User: The target is a SAM domain-containing protein from Boreoeutheria.

Target sequence: MPTRPASSPSPDGQDARRPRSRNPSTWTVEDVVWFVKDADPQALGPHVELFRKHEIDGNALLLLKSDMIMKYLGLKLGPALKLCYHIDKLKQAKF

Starting nanobody, numbered sequentially: QVQLQESGGGLVQPGGSLRLSCAASGTDLDIMRSGWYRQAPGKERELVASIAGSGSTKYAESVEGRFTISRDNVKNTLYLQMNSLKPEDTAMYYCRDGFTDSWGQGTQVTVSS

Computed backbone of the complex, before any changes:
């Protein structure tokens, strides 16, 4: 993991926990949890323990489909589609 | 290279309105949650409003009901509509891209008689 320099704390506190790399393929399970909370804390936040239970790291996150999300992560269709949207946007980003 | 260019700040009377704009290049504002922050002299920078890639918004309690964040994905531009402005809204306002963790230079908003 590259060393993150000491910088000003994020105003909202959540950014102190953000992944050190923008490349999702390097993300640990806790980096994924951060991403999920950042994307939609109300809809996705209550489900983060299932991400930990099923060891969803960055590579696994990029492979998730809506049916897997509903079956293994306990999300109803609405939250699952929102998660898929966020994953798709992340895949479109260039690193 | 990432550039965030804020505009729309200025001097306004209490009760007035301003619309801030942040034009982004070198990134897309809809990858991760992006938003507006502000910093008054002698205070810490604080979140004003943020918007997720999906469009879900969050607001500081002190501005809810008065400010509206929005994003135009075609223009890759983030907006903050600021209504019913109060002297305590006086601050430097900064745009932040959540994906690159980049900040703009800021635009000053001053609310005074």
């Amino acid at each position: 993991m590259p060393t993150r320099p000491a910088s000003s704390p994020s105003p909202d506190g959540q950014d102190a926990r953000r992944p050190r790399s923008r490349n999702p393929s390097t993300w640990t399970v806790e980096d994924v949890v951060w991403f999920v909370k950042d994307a939609d804390p109300q809809a996705l936040g209550p489900h983060v323990e299932l991400f930990r239970k099923h060891e969803i790291d960055g590579n696994a996150l990029l492979l998730l489909k809506s049916d897997m999300i509903m079956k293994y992560l306990g999300l109803k269709l609405g939250p699952a589609l929102k998660l898929c949207y966020h994953i798709d946007k992340l895949k479109q980003a260039k690193f | 290279q990432v550039q965030l260019q804020e505009s729309g700040g200025g001097l306004v009377q209490p009760g007035g309105s301003l619309r801030l704009s942040c034009a982004a290049s070198g990134t897309d504002l809809d990858i991760m949650r992006s938003g507006w922050y502000r910093q008054a002299p002698g205070k810490e920078r604080e979140l004003v409003a943020s918007i997720a890639g999906s469009g879900s918004t969050k607001y500081a309690e002190s501005v809810e009901g008065r400010f509206t964040i929005s994003r135009d994905n075609v223009k890759n531009t983030l907006y903050l509509q600021m209504n019913s402005l109060k002297p305590e809204d006086t601050a430097m306002y900064y745009c932040r891209d959540g994906f690159t963790d980049s900040w703009g230079q800021g635009t000053q908003v001053t609310v005074s008689s």

Advisor: All structures and binding effects here are computational predictions, not experimental measurements.

User: Does the M32L/D101G mutant bind less well than the starting design, our reference?

Advisor: No, it is predicted to bind about as well, and the reference stays. Neither design is placed reliably on the target, so these CDR1 and CDR3 mutations have no contacts to compare.

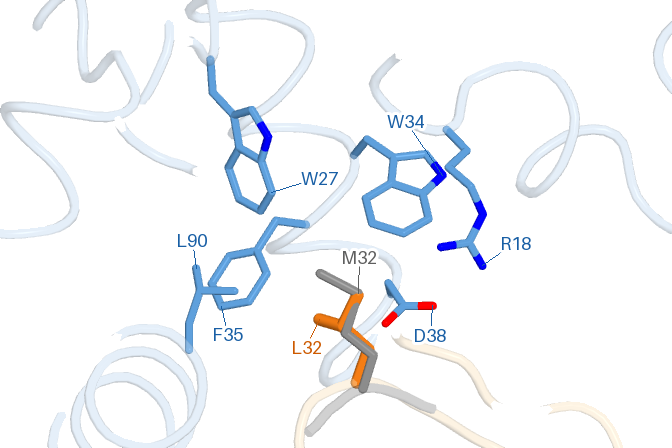
M32L near target W27, W34 and F35, with the old side chain gray, the new orange and target residues blue. In every panel, a dashed line is a polar contact in that particular model; the text goes by what most predictions agree on, which may be fewer bonds.

User: Is the I31L version a better binder?

Advisor: No, this CDR1 mutation gives a poorer predicted binder. Its placement is also uncertain, leaving the decline unexplained.

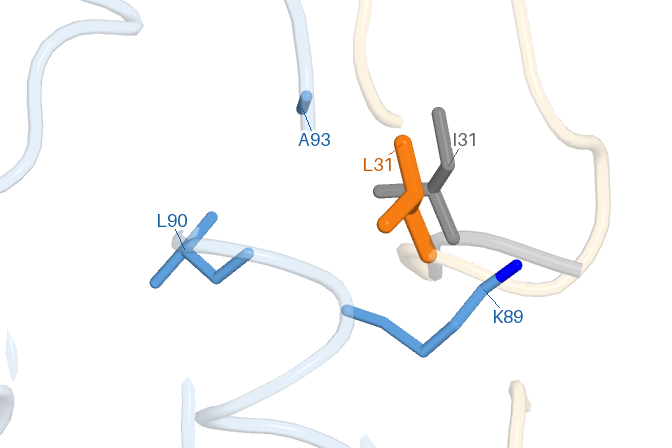
I31L with target K89, L90 and A93.

User: Does M32F/F99L/D101A lose or gain affinity?

Advisor: It loses predicted affinity. With no dependable pose, nothing distinguishes the CDR1 mutation's effect from those in CDR3.

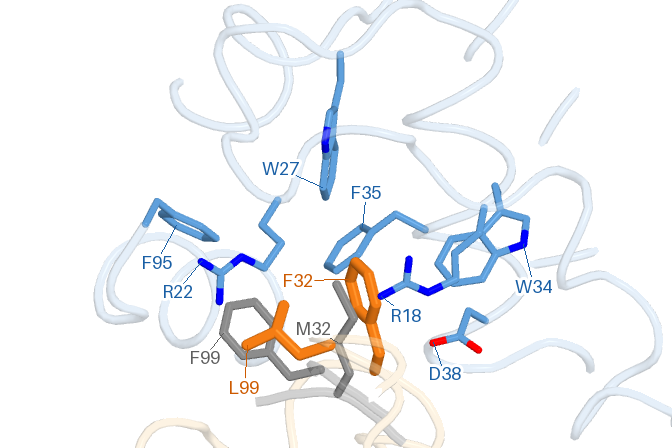
M32F and F99L with target R22, W27 and W34.

User: Does I31Q/F99D bind less well than the reference?

Advisor: Yes, less well in the prediction. Two hydrophobic loop residues become polar, but there are no trustworthy contacts to explain the loss.

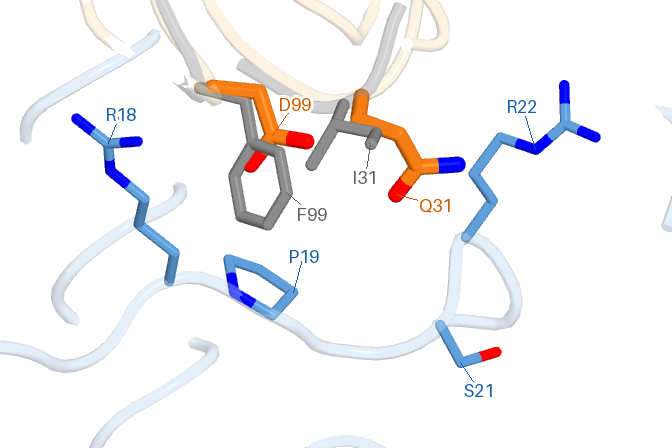
F99D and I31Q with target R18 and R22, the old binder laid onto the new pose.

User: Is the G53S version a better binder?

Advisor: Yes, it is predicted to be far better and becomes the reference. A defined pose emerges, with S53 in CDR2 resting against target A39 and hydrogen-bonding to target H86. Serine adds a hydroxyl and is less flexible than glycine, which may anchor the loop.

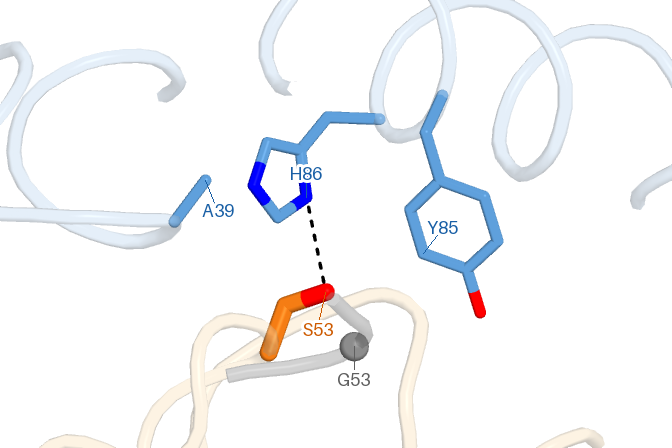
G53S with target A39, Y85 and H86.

User: Does R33G/G98S lose or gain affinity?

Advisor: It loses a great deal of predicted affinity, along with the defined pose. In the reference, binder R33 and G98 make backbone hydrogen bonds to target D38 and R18, respectively. Moving glycines may reshape the loops, but neither mutation can be blamed alone.

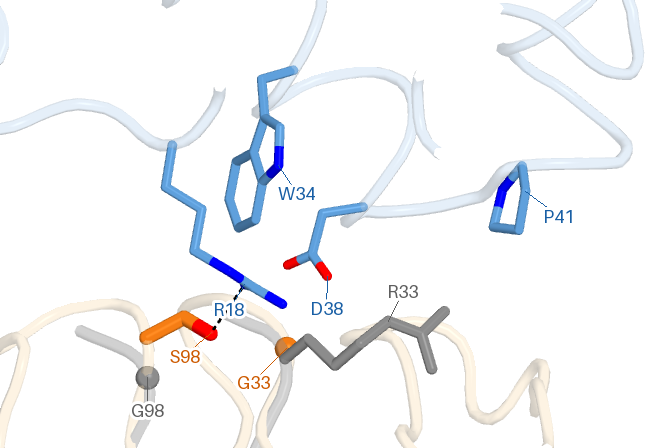
R33G and G98S with target R18, W34 and D38.

User: Does D28E/R96E/F99I bind less well?

Advisor: Yes, computed binding is far weaker, with no reliable placement. In the reference, binder D28 and R96 form salt bridges with target K89 and D15, while binder F99 lies against target R22, A93 and F95. The longer acid, reversed charge or missing ring could each matter.

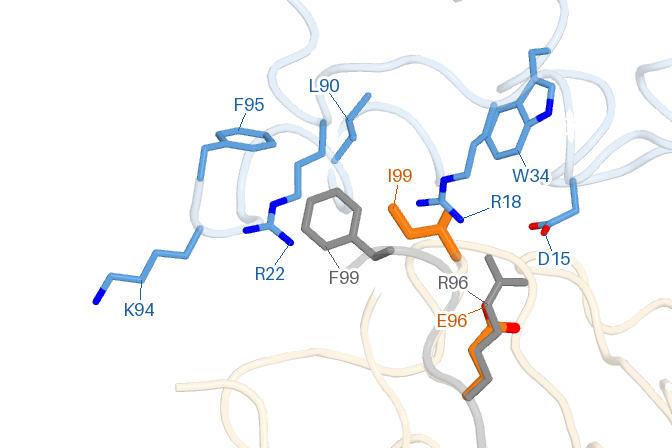
F99I and R96E laid onto the earlier pose, with target D15, R22 and F95.

User: Is M32F/S56N/G98S a better binder?

Advisor: Yes, it is predicted to be better, and all three mutations enter the reference. F32 keeps methionine's contacts with target W27, W34 and F35, an aromatic patch that plausibly suits a ring. N56 reaches target Q42 as well as P41. S98 keeps the backbone bond to target R18, adding contact with W34 and a hydrogen bond to D38. The pose shifts and binder R96 loses its salt bridge, so the credit cannot be divided.

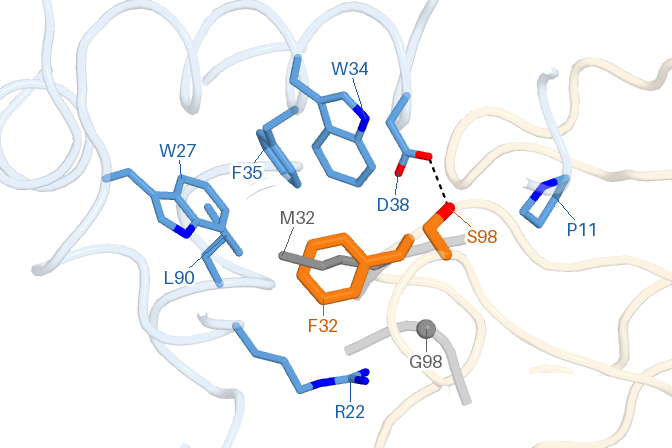
M32F and G98S with target W27, W34, F35 and D38.

User: Does R33G alone lose or gain affinity?

Advisor: Neither, by prediction, so the reference stays. Glycine gives up contact with target P11 and D12 but keeps the backbone bond to D38. Target K89 trades its salt bridge with binder D28 for hydrogen bonds with binder D30 and S53, which may compensate.

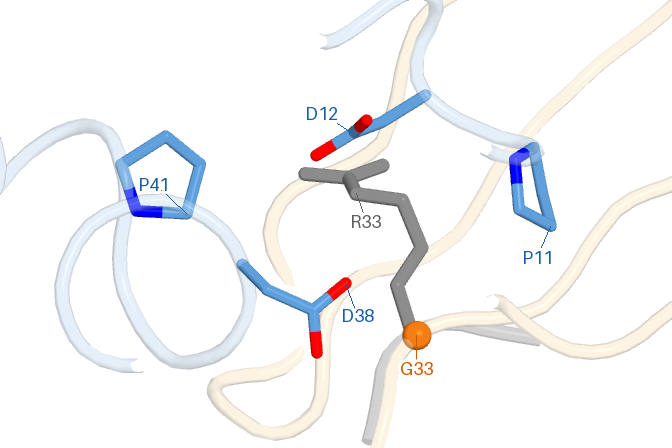
R33G with target P11, D12 and D38.

User: Does R96S/D101E bind less well?

Advisor: No, it is predicted to bind better and becomes the reference. In CDR3, R96 hydrogen-bonds to the backbone of target P9 but sits near the positive target R18, whereas S96 makes no lasting contact. The salt bridge from position 101 moves from target R18 to R22, and binder T100 gains a hydrogen bond to R18. Less repulsion and glutamate's longer reach may both help.

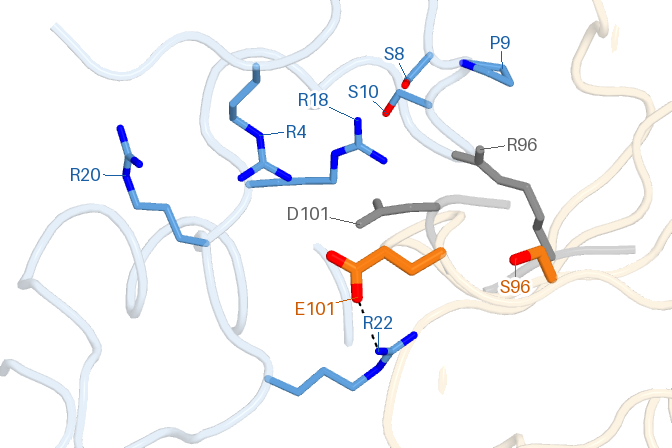
D101E and R96S with target P9, R18 and R22.

User: Is R33G a better binder on this new reference?

Advisor: No, here it is a poorer predicted binder. Packing against target P11 and D12 goes again, but now the pose shifts and binder S50 also lets go of P11. The arginine's value seems to depend on the surrounding sequence.

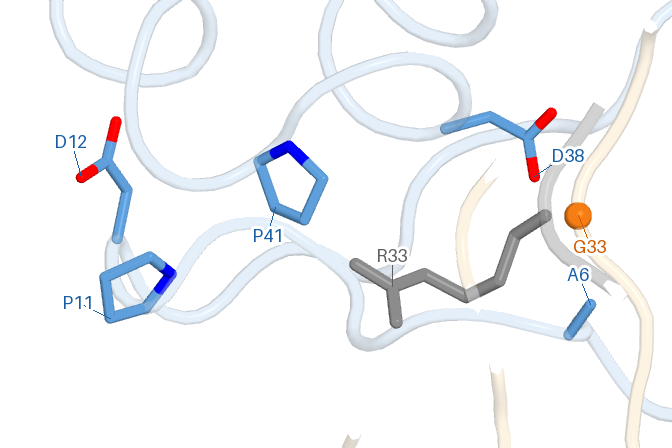
R33G with target P11, D12, D38 and P41.

User: Does I31L/R33G lose or gain affinity?

Advisor: It loses predicted affinity. L31 packs against target K89, L90 and A93, which I31 only grazes, but G33 drops target P11 and D12, and binder D28 loses its salt bridge. R33G already hurts alone, so leucine's share is unclear.

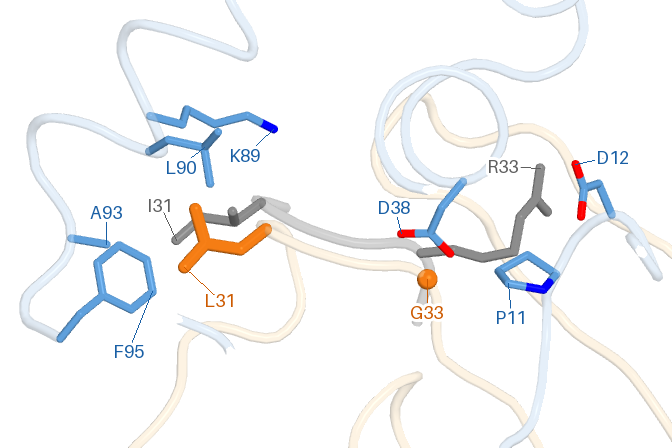
I31L and R33G with target P11, D12, K89 and L90.

User: Does D30F bind less well?

Advisor: No, modelled binding is about the same, and the reference keeps D30. This CDR1 position exchanges a salt bridge with target K89 for a backbone hydrogen bond, while binder I31 settles against target L90, possibly balancing the loss.

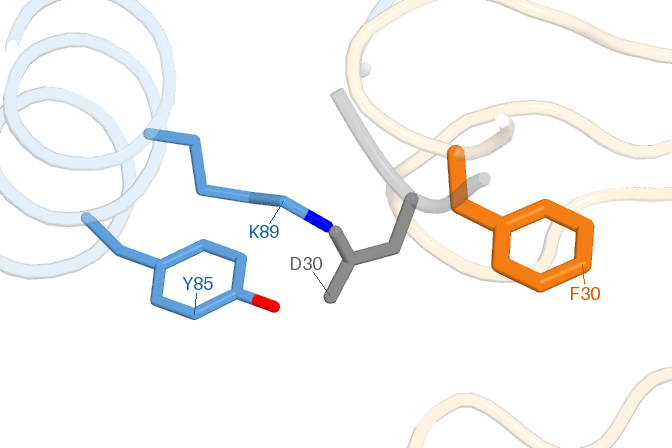
D30F with target Y85 and K89.

User: Is D30F/I31L a better binder?

Advisor: No, it is predicted to be far poorer. F30 again gives up the salt bridge, and L31 presses against target K89, L90 and F95. Since D30F alone is neutral, leucine or its pairing with F30 is the likely cause, though the contacts do not explain so large a drop.

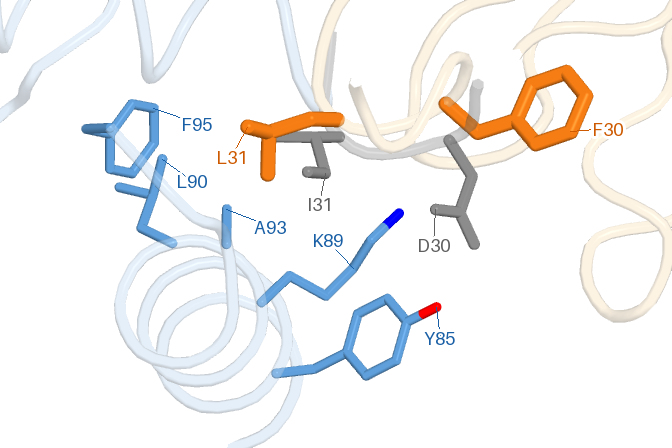
I31L and D30F with target K89, L90 and F95.

User: Does I31L/R33G/K58D lose or gain affinity?

Advisor: It loses computed affinity. L31 meets target K89, L90 and F95, but G33 loses target P11 and D12. In CDR2, K58 touches target D12 and hydrogen-bonds to its backbone, while D58 holds no steady contact. An acid may be unwelcome beside that aspartate, although this mutant does not isolate it.

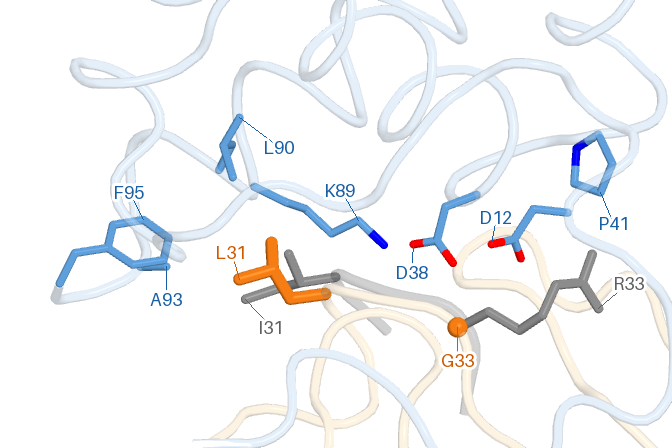
I31L and R33G with target D12, K89, L90 and F95.

User: Does T100I bind less well?

Advisor: Yes, it is expected to bind less well. This CDR3 position loses its hydrogen bond to target R18 and makes a backbone bond to target R4 instead. Binder F32 also loses target W34, and binder R33 loses target P11. Threonine's hydroxyl probably helps seat the loop.

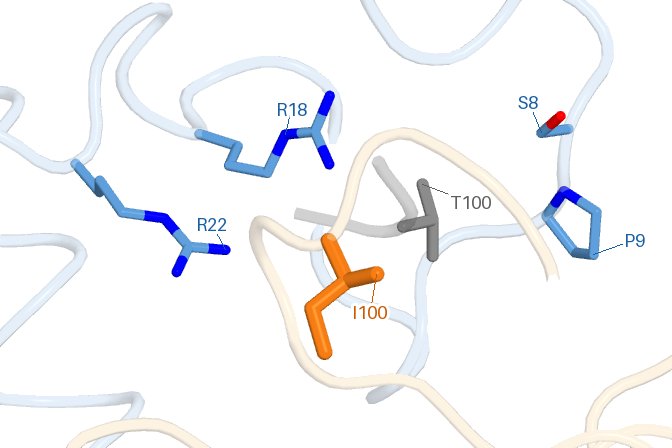
T100I with target P9, R18 and R22.

User: Which design is best overall?

Advisor: The one carrying M32F, G53S, S56N, R96S, G98S and D101E. It is predicted to bind far better than the start, with moderate confidence in its interface.

Its sequence: QVQLQESGGGLVQPGGSLRLSCAASGTDLDIFRSGWYRQAPGKERELVASIASSGNTKYAESVEGRFTISRDNVKNTLYLQMNSLKPEDTAMYYCSDSFTESWGQGTQVTVSS

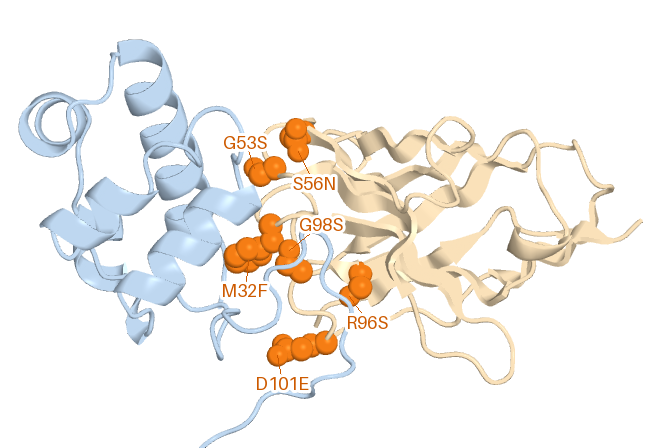
The final complex, with the target pale blue, the binder pale orange and mutated side chains as orange spheres.

User: What does this target want from a binder?

Advisor: The predictions favor a small hydrogen-bonding residue at binder position 53, beside target A39 and H86. Serine there is the only gain traced to a single mutation.

They also favor aromatic F32 and F99 around target W34, N56 against target P41, and S98 bonding to target D38, though these are tested only in combinations. Around target R18 and R22, the preferred CDR3 has a small neutral residue at 96, a hydroxyl at 100, and acids at 97 and 101. Binder R33, S50 and K58 hold the target's P11 and D12 loop. Binder D28 and D30 pair with target K89, although the charge at 30 appears dispensable.

The predictions argue against isoleucine at 100, glycine at 33 in the best design, and probably a positive charge at 96. Every mutant with leucine at 31 also fares worse, even where it packs more closely, so added contact alone does not mean better predicted binding.